# Mutational analysis of a nanobody against a STAS/SEC14 domain-containing protein

A bulky tryptophan marks one helix of the binding site on the target, a STAS/SEC14 domain-containing protein from a Caldilineaceae bacterium. The binder was a 113-residue nanobody, numbered here sequentially rather than by an antibody scheme. All structures, and all gains, losses and ties in binding, were computed rather than measured.

Target sequence: MTVIEVSAQIAVPDLLAAMEKLPTNELDELLQEARALQIRRKEEAELLSLIHWQLPPIQATRLKNLSQKQEEERITEEERRELLELTDMVEQADVERAEALWTLAQQRQLPLRDLLRQLNLERHLG

Starting nanobody: DVQLVESGGGLVQPGGSLRLSCAASESFFSFSLLAWYRQGPGEQRELVAVILGETITDYADSVKGRFTISRDNAKNMVYLLMSNLRPEDTAVYYCNRLGGSPWGQGTQVTVSS

Co-folded model of the target and the binder:
């Protein structure tokens, strides 16, 4: 498709109305491109913040304690609900970290493993 | 801390195949950010494969096309399928979460000529 660039002012409501007229597959594609643009506009420092985020220490300790109670079959129903909430937080953070790592690798034009080396995420523990 | 347990190593002839497994001591452990490493005799530990989420993978050049990292969500396991093994693949193999679980004991892979 040939594209000619013009300068125009479009109000957000008008853009949304136009988007409602798109076939479902084209709307899905547009939303993916808009998400990619949003991610590309994030500053590198913001991506690094997502990559290095960790559960706060108090919550991390609580997660460990609740996991032990579940393994010992002495967790209460309220504690099980709390455990689920904490694991959901960790899983969501891992998704965001994975997306940020992929985005940063693309921005730096590096294979993922080279980025991991660059960020010292291959370091040994202990 | 979560303990990771590697298994599936062994003695194999050149050209052979093995599948390594990575399991966690805690059932809540997320494998969304996992890598396999190896350490040969007298060598530094090197990253050989990484998986982010279920589909984003990358490999060291020395194993690309021969090794495949994968995840089994039903079993909450991560695997390393190694094909067309060579003597230089002899090493202790470790899995670890990116950003830092303690290292496990590893699993020995020996490719004998």
């Amino acid at each position: 498709m040939t594209v000619i660039e013009v300068s125009a002012q479009i109000a957000v409501p008008d853009l949304l109305a136009a988007m409602e007229k798109l076939p479902t597959n084209e709307l899905d594609e547009l939303l993916q491109e808009a998400r990619a643009l949003q991610i590309r506009r994030k500053e590198e420092a913001e991506l690094l913040s997502l990559i290095h985020w960790q559960l706060p220490p108090i919550q991390a300790t609580r997660l460990k304690n609740l996991s032990q109670k579940q393994e010992e079959e002495r967790i209460t129903e309220e504690e099980r609900r709390e455990l689920l909430e904490l694991t959901d937080m960790v899983e969501q953070a891992d998704v965001e970290r994975a997306e940020a790592l992929w985005t940063l690798a693309q921005q730096r034009q590096l294979p993922l493993r080279d980025l991991l080396r660059q960020l010292n995420l291959e370091r040994h523990l202990g | 801390d979560v303990q990771l347990v590697e298994s599936g190593g062994g003695l194999v002839q050149p050209g052979g195949s093995l599948r390594l497994s990575c399991a966690a001591s805690e059932s809540f452990f997320s494998f969304s950010l996992l890598a396999w490493y190896r350490q040969g005799p007298g060598e530094q530990r090197e990253l050989v494969a990484v998986i982010l989420g279920e589909t984003i993978t990358d490999y060291a050049d020395s194993v690309k096309g021969r090794f495949t990292i994968s995840r089994d969500n039903a079993k909450n396991m991560v695997y390393l399928l190694m094909s067309n093994l060579r003597p230089e693949d002899t090493a202790v193999y470790y899995c670890n979460r990116l950003g830092g679980s303690p290292w496990g004991q590893g699993t020995q892979v020996t490719v004998s000529s």

In the starting model, CDR1 lay along the target helix bearing Thr87 and Asp94, CDR2 covered Leu112, Arg113 and the tryptophan, Trp102, and CDR3 reached Asp94 and Leu116. Each variant was built on the best design so far, termed the baseline, and compared with it.

## 1. Asp58Pro, Gly99Asn and Gly100Ala

This variant was predicted to bind less tightly than the baseline. In CDR2, Asp58 had formed a salt bridge with target Arg113 and hydrogen bonds to the backbone of Leu112 and Arg113, which proline cannot reproduce. The two CDR3 glycines had only grazed the target. No reliable pose emerged, and the three effects could not be separated.

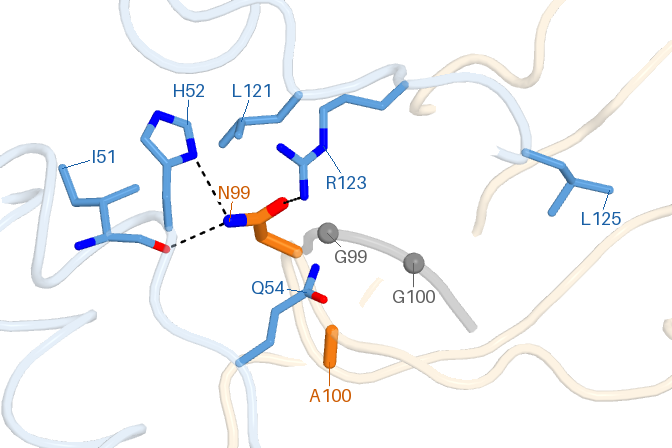
Gly99Asn and Gly100Ala with target Leu121, Arg123 and Leu125; old side chains are gray, new ones orange and target residues blue. Only one of the repeated predictions is pictured each time, with dashes for its possible hydrogen bonds; the text goes by what most predictions agree on, which may be fewer bonds.

## 2. Ser32Val and Gly99Arg

Modelled binding fell after Ser32Val and Gly99Arg. Ser32 in CDR1 had lightly touched target Asp94, and Gly99 had brushed target Leu121. The variant could not be placed with confidence, and such faint contacts did not explain the loss.

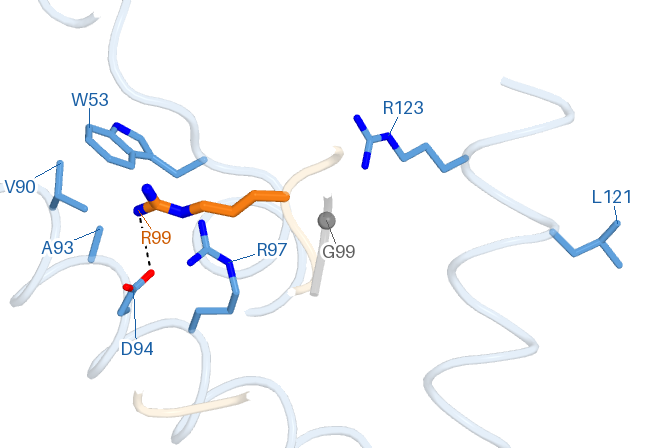
Gly99Arg with target Arg97, Leu121 and Arg123.

## 3. Val50Thr and Leu52His

The pair was a computed regression from the baseline. Both CDR2 residues had packed against target Leu112, with Leu52 also reaching Ala98 and Leu101. The new pose was uncertain, but burying polar groups against this hydrophobic patch was plausibly costly.

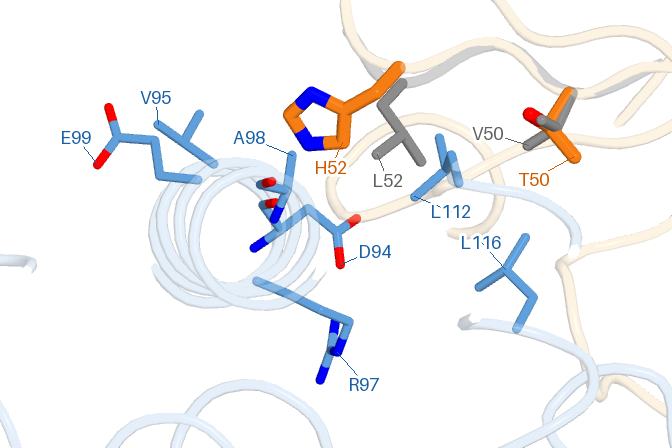
Leu52His and Val50Thr, laid onto the earlier pose, with target Ala98, Leu112 and Leu116.

## 4. Ile56Arg and Ser101Leu

Predictions for these mutations suggested better binding, and both entered the baseline. In CDR2, Arg56 preserved the isoleucine's packing on target Trp102 and added a salt bridge to Glu99, a dual role suited to its long stem and charged tip. In CDR3, Ser101 had grazed target Leu125, whereas leucine made no lasting contact. Arginine was therefore the likelier contributor, although it was not introduced alone.

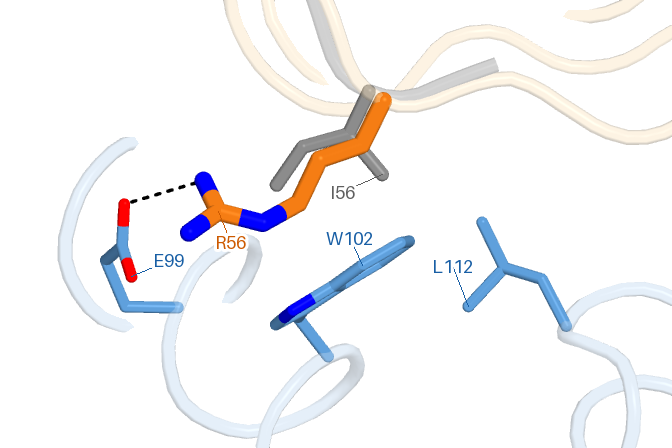
Ile56Arg with target Glu99, Trp102 and Leu112.

## 5. Glu54Asp and Tyr59Gln

This CDR2 variant performed worse than the baseline in the model. Position 54 had no persistent target contact in either form, and position 59 kept its backbone hydrogen bond to target Arg113. The contacts left the decline unexplained.

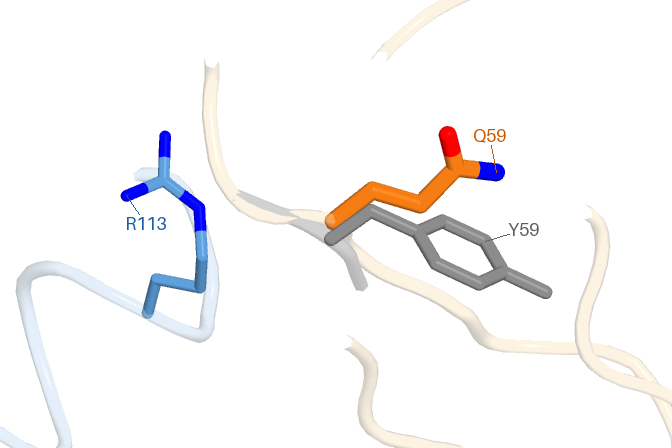
Tyr59Gln with target Arg113.

## 6. Leu33Val

Leu33Val was predicted to reduce affinity. In CDR1, leucine had rested on target Asp94, Arg97 and Ala98, while valine reached only Ala98. Binder Ser30 also lost its hydrogen bonds to target Glu91 and Asp94. In this pose, the shorter side chain apparently left the helix poorly covered.

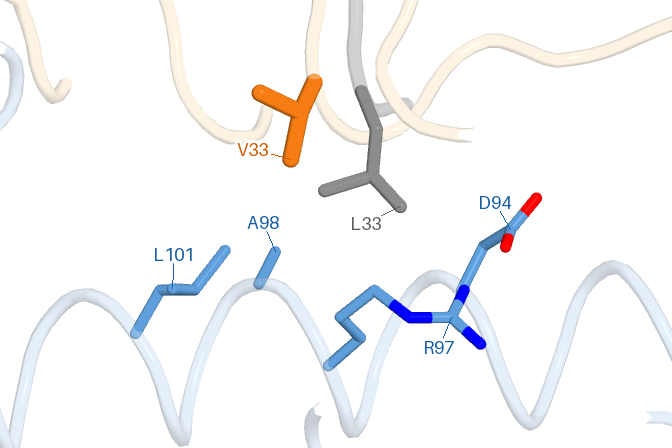
Leu33Val with target Asp94, Arg97 and Ala98.

## 7. Ser32Ile and Asp58His

The resulting complex was expected to be far weaker than the baseline, and it had no dependable pose. Ser32 had packed on target Asp94, where isoleucine may have been too bulky. Histidine removed the negative charge that had paired with target Arg113. Either mutation could have been responsible.

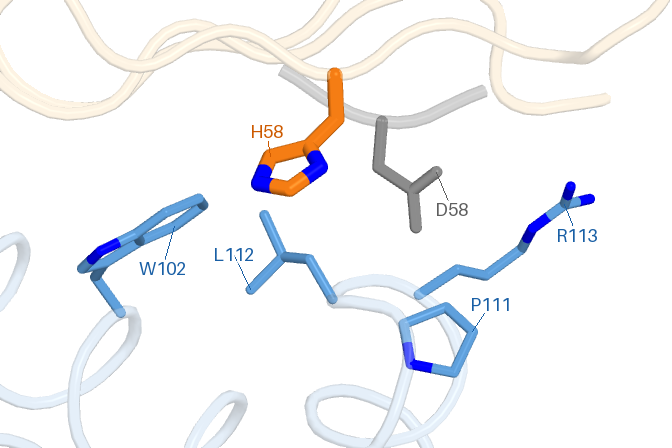
Asp58His with target Leu112 and Arg113.

## 8. Leu98Gly

Computed binding stayed about level after Leu98Gly, which was not retained. Packing of this CDR3 residue on target Leu116 dwindled to a light touch, and the pose shifted. Binder Ser30 lost its hydrogen bonds, but Ser32 gained bonds to target Asp94 and Phe29 settled on target Val90, perhaps in compensation.

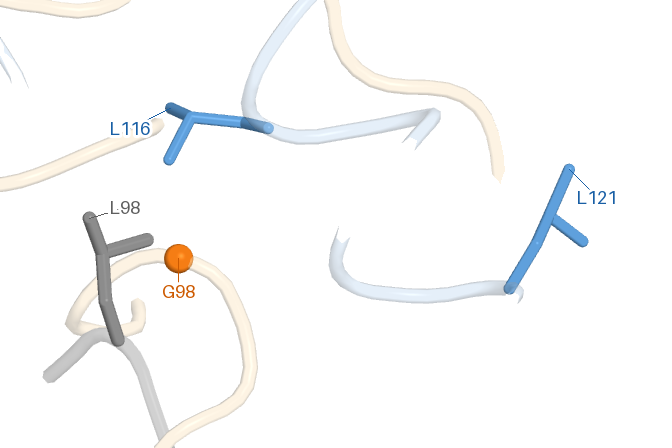
Leu98Gly with target Leu116 and Leu121.

## 9. Arg56Asn

This mutation was a predicted step down from the baseline. Asparagine is short and neutral, so it could hardly replace both the salt bridge to target Glu99 and the packing on Trp102. Although the pose was unresolved, the result supported a role for the arginine.

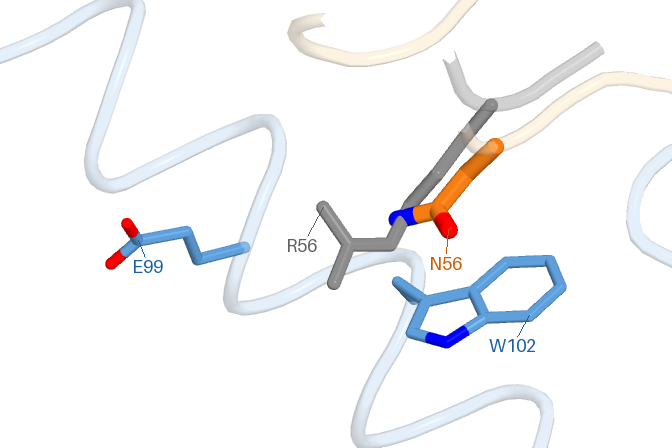
Arg56Asn with target Glu99 and Trp102.

## 10. Phe28Tyr, Leu33Val and Gly100Arg

The calculations suggested far better binding for this combination, and all three mutations were carried forward. The pose shifted, with Tyr28 in CDR1 still packed on target Thr87. Val33 now covered target Asp94, Arg97 and Ala98 and added a backbone hydrogen bond to Asp94. Whereas Gly100 had skimmed target Arg123, Arg100 hydrogen-bonded to the backbone of target Trp53 and lay against target Arg97 despite their like charges.

Leu33Val alone had been unfavorable, so its fit probably depended on its partners and the new pose. No single mutation could be credited.

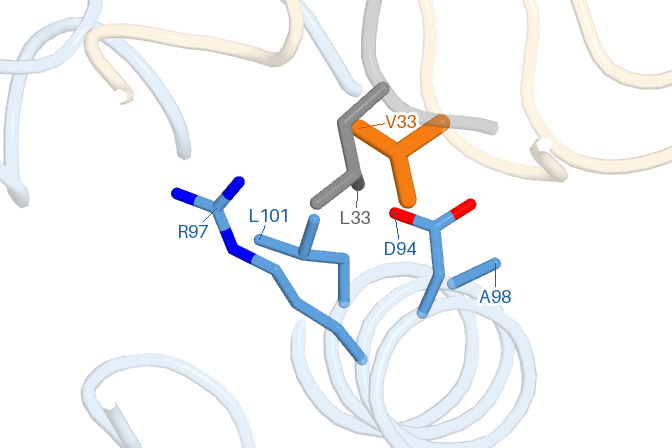
Leu33Val with target Asp94, Arg97, Ala98 and Leu101.

## 11. Ser30His and Ser32Val

The modelled variant performed on par with the baseline and was set aside. Both positions kept their backbone hydrogen bonds, to target Glu91 and Asp94 respectively, although Val32 lost the serine's packing on target Val95. Reliance on the main chain may explain this tolerance.

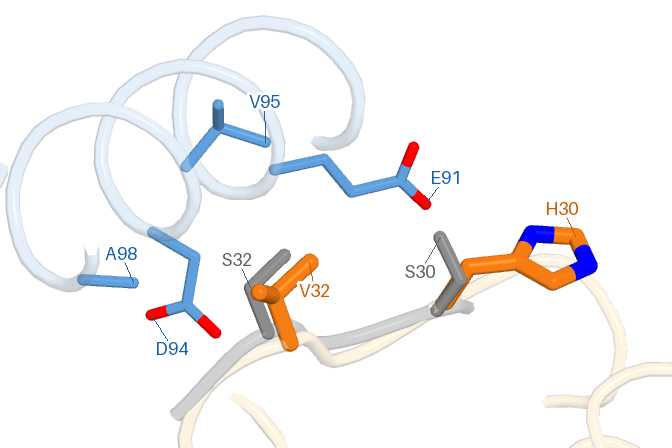
Ser32Val and Ser30His with target Glu91, Asp94 and Val95.

## 12. Leu52Phe, Asp58Tyr and Tyr59Lys

Together these mutations sharply reduced predicted affinity. Phe52 retained target Ala98 and Trp102 but lost Leu101 and Leu112. Tyr58 packed on target Trp102 and Leu112 and still bonded to the Arg113 backbone, but forfeited the salt bridge. Lys59 lost the tyrosine's slight contact with Arg113. Larger rings seemed to substitute poorly for the original fit and charge pairing.

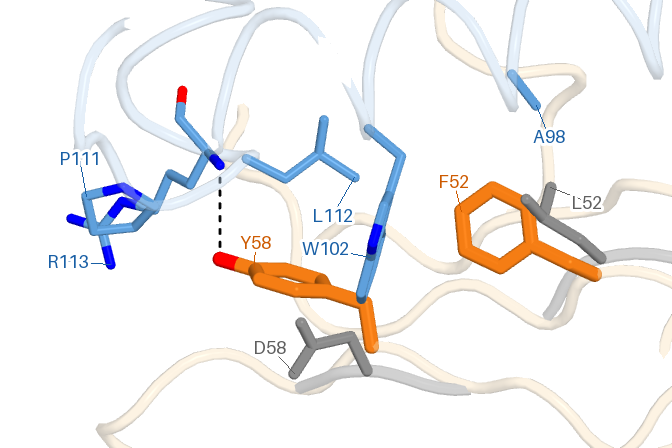
Asp58Tyr and Leu52Phe with target Ala98, Trp102, Leu112 and Arg113, the old binder laid onto the new pose.

## 13. Arg97Gln

The Arg97Gln variant was predicted to bind far less tightly. This CDR3 position exchanged its salt bridge to target Asp94 for a neutral hydrogen bond and lost its backbone bond to the target's own Arg97. Contacts along CDR1 also rearranged. As a single mutation, it gave strong reason to infer that Asp94 favors a positive partner.

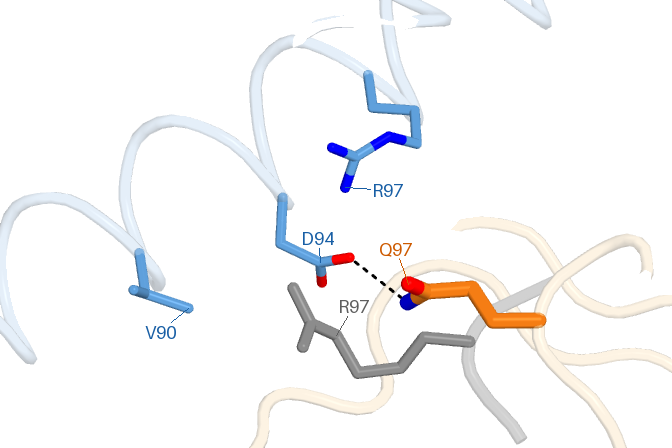
Binder Arg97Gln with target Val90, Asp94 and Arg97.

## 14. Phe29Trp, Ser30Asn and Asp58Leu

According to the model, binding declined with these mutations. The pose shifted, and in CDR1 Trp29 extended the phenylalanine's contact with target Thr87 to Leu63, Val90 and Glu91. Asn30 kept the backbone bond to Glu91. Leu58 packed on target Trp102 and Leu112 but lost all the aspartate's polar interactions, which may have outweighed the added packing.

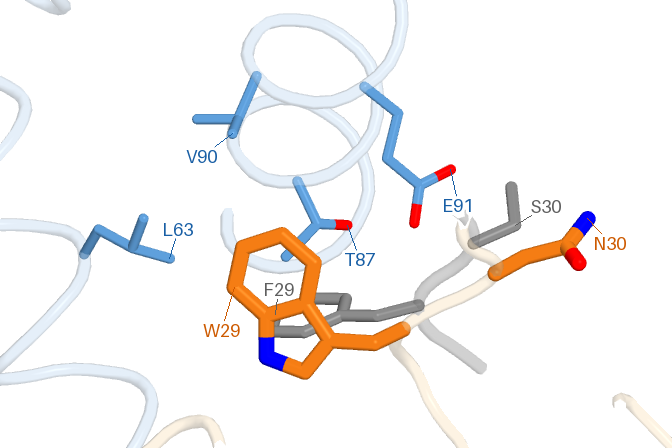
Phe29Trp and Ser30Asn with target Leu63, Thr87, Val90 and Glu91.

## 15. Tyr59Phe and Gly99Ala

This pair was a large computed regression. Position 59 went from grazing target Arg113 to forming a backbone hydrogen bond with it, while the faint contact of position 99 moved from target His124 to Arg123. CDR1 lost contacts with target Thr87, Glu91 and Val95. The local changes did not explain so large a loss, although CDR3 may need glycine's flexibility.

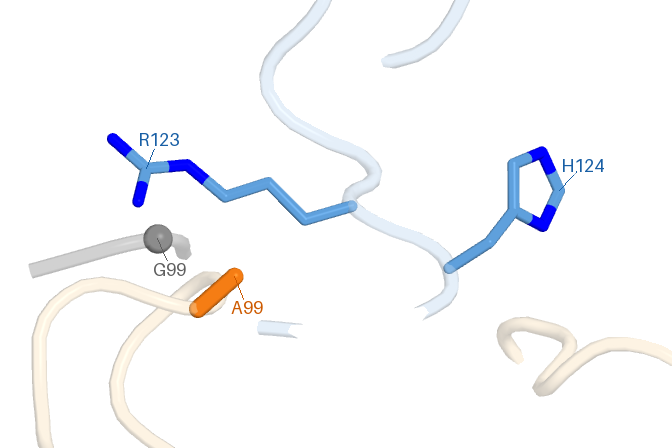
Gly99Ala with target Arg123 and His124.

## 16. Tyr59Gln

Predictions indicated better binding for Tyr59Gln, and it joined the baseline. Like tyrosine, glutamine scarcely touched target Arg113, but binder Arg100 gained a hydrogen bond to the backbone of target Ile51 and packing on Gln54. The benefit therefore appeared indirect. The same mutation had fared worse alongside Glu54Asp on an earlier baseline, so its partner or the pose probably mattered.

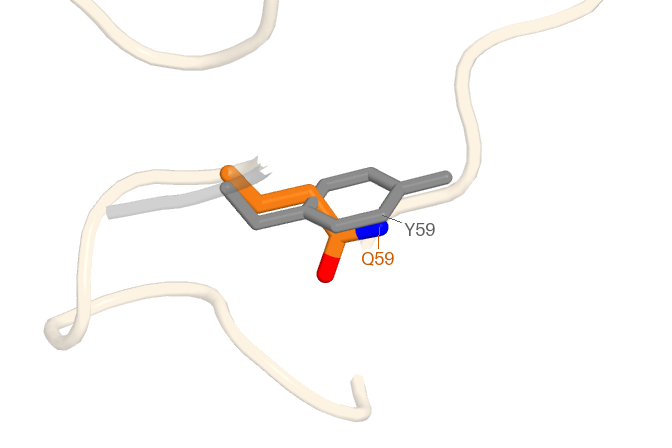
Tyr59Gln, with no target residue near enough to be drawn.

## 17. Ser32Asn, Arg97Asn and Leu98Ser

This variant performed far worse than the baseline in the model. In a shifted pose, Asn32 added hydrogen bonds to target Glu91 and Asp94. However, Asn97 lost the salt bridge to Asp94, Ser98 lost the packing on target Leu116, and both lost backbone bonds to target Arg97. The outcome agreed with Arg97Gln, though the causes were not isolated.

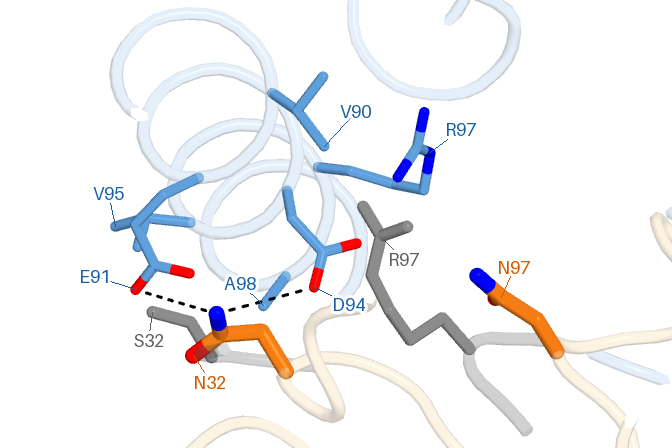
Ser32Asn and Arg97Asn with target Glu91, Asp94, Val95 and Arg97.

## 18. Leu98Val

Leu98Val greatly lowered predicted affinity. Valine kept the leucine's backbone bond to target Arg97 and its packing on Leu116, and also reached Leu121. Farther away, binder Glu26 lost its bond to target Gln70 and approached the like-charged Glu71, while binder Phe29 left target Val90 and Glu91. Since glycine had been tolerated on an earlier baseline, smaller size was an unlikely explanation; valine's branching may instead have strained the loop.

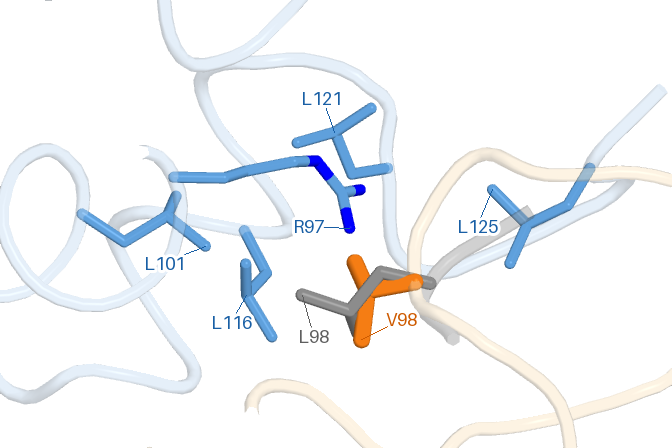
Leu98Val with target Arg97, Leu116 and Leu121.

## The final design and the target's preferences

Variant 16 was the best overall, with a confidently modelled interface and far better predicted binding than the starting nanobody. It carried Phe28Tyr, Leu33Val, Ile56Arg, Tyr59Gln, Gly100Arg and Ser101Leu.

Final sequence: DVQLVESGGGLVQPGGSLRLSCAASESYFSFSVLAWYRQGPGEQRELVAVILGETRTDQADSVKGRFTISRDNAKNMVYLLMSNLRPEDTAVYYCNRLGRLPWGQGTQVTVSS

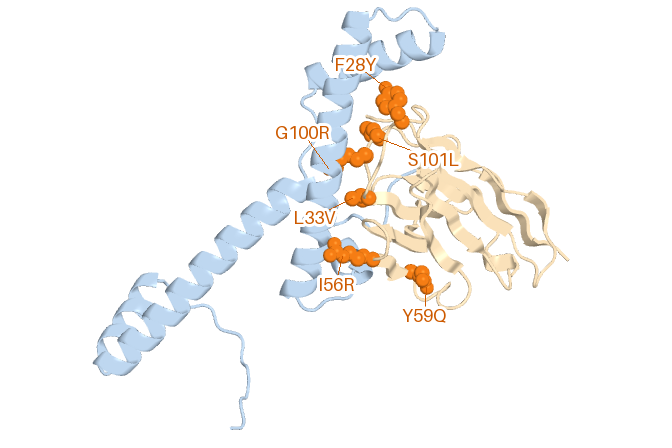
The final complex, with the target in pale blue, the binder in pale orange and side chains that differ from the start as orange spheres.

The predictions favored three charge pairs: binder Arg97 with target Asp94, binder Arg56 with target Glu99 beside Trp102, and binder Asp58 with target Arg113. Single mutations supported the first two. Every variant replacing Asp58 fared worse, although each carried other mutations. Between these pairs, aliphatic residues at binder positions 50, 52 and 98 suited the hydrophobic patch formed by target Leu101, Leu112 and Leu116.

Along the target helix, the favored CDR1 combined aromatic residues at 28 and 29 with backbone hydrogen bonds from 30, 32 and 33. Val33 was favored only together with Tyr28 and Arg100, the latter reaching the target backbone at Ile51 and Trp53. Gln59 helped in that setting. Framework residues 37 and 44–47, which were not varied, held the target's C-terminal loop.

The predictions argued against neutralizing the charge pairs or placing valine at binder position 98. Less certainly, because these mutations came in groups, they also disfavored polar residues at 50 and 52, a bulky ring at 52 and any replacement of Gly99.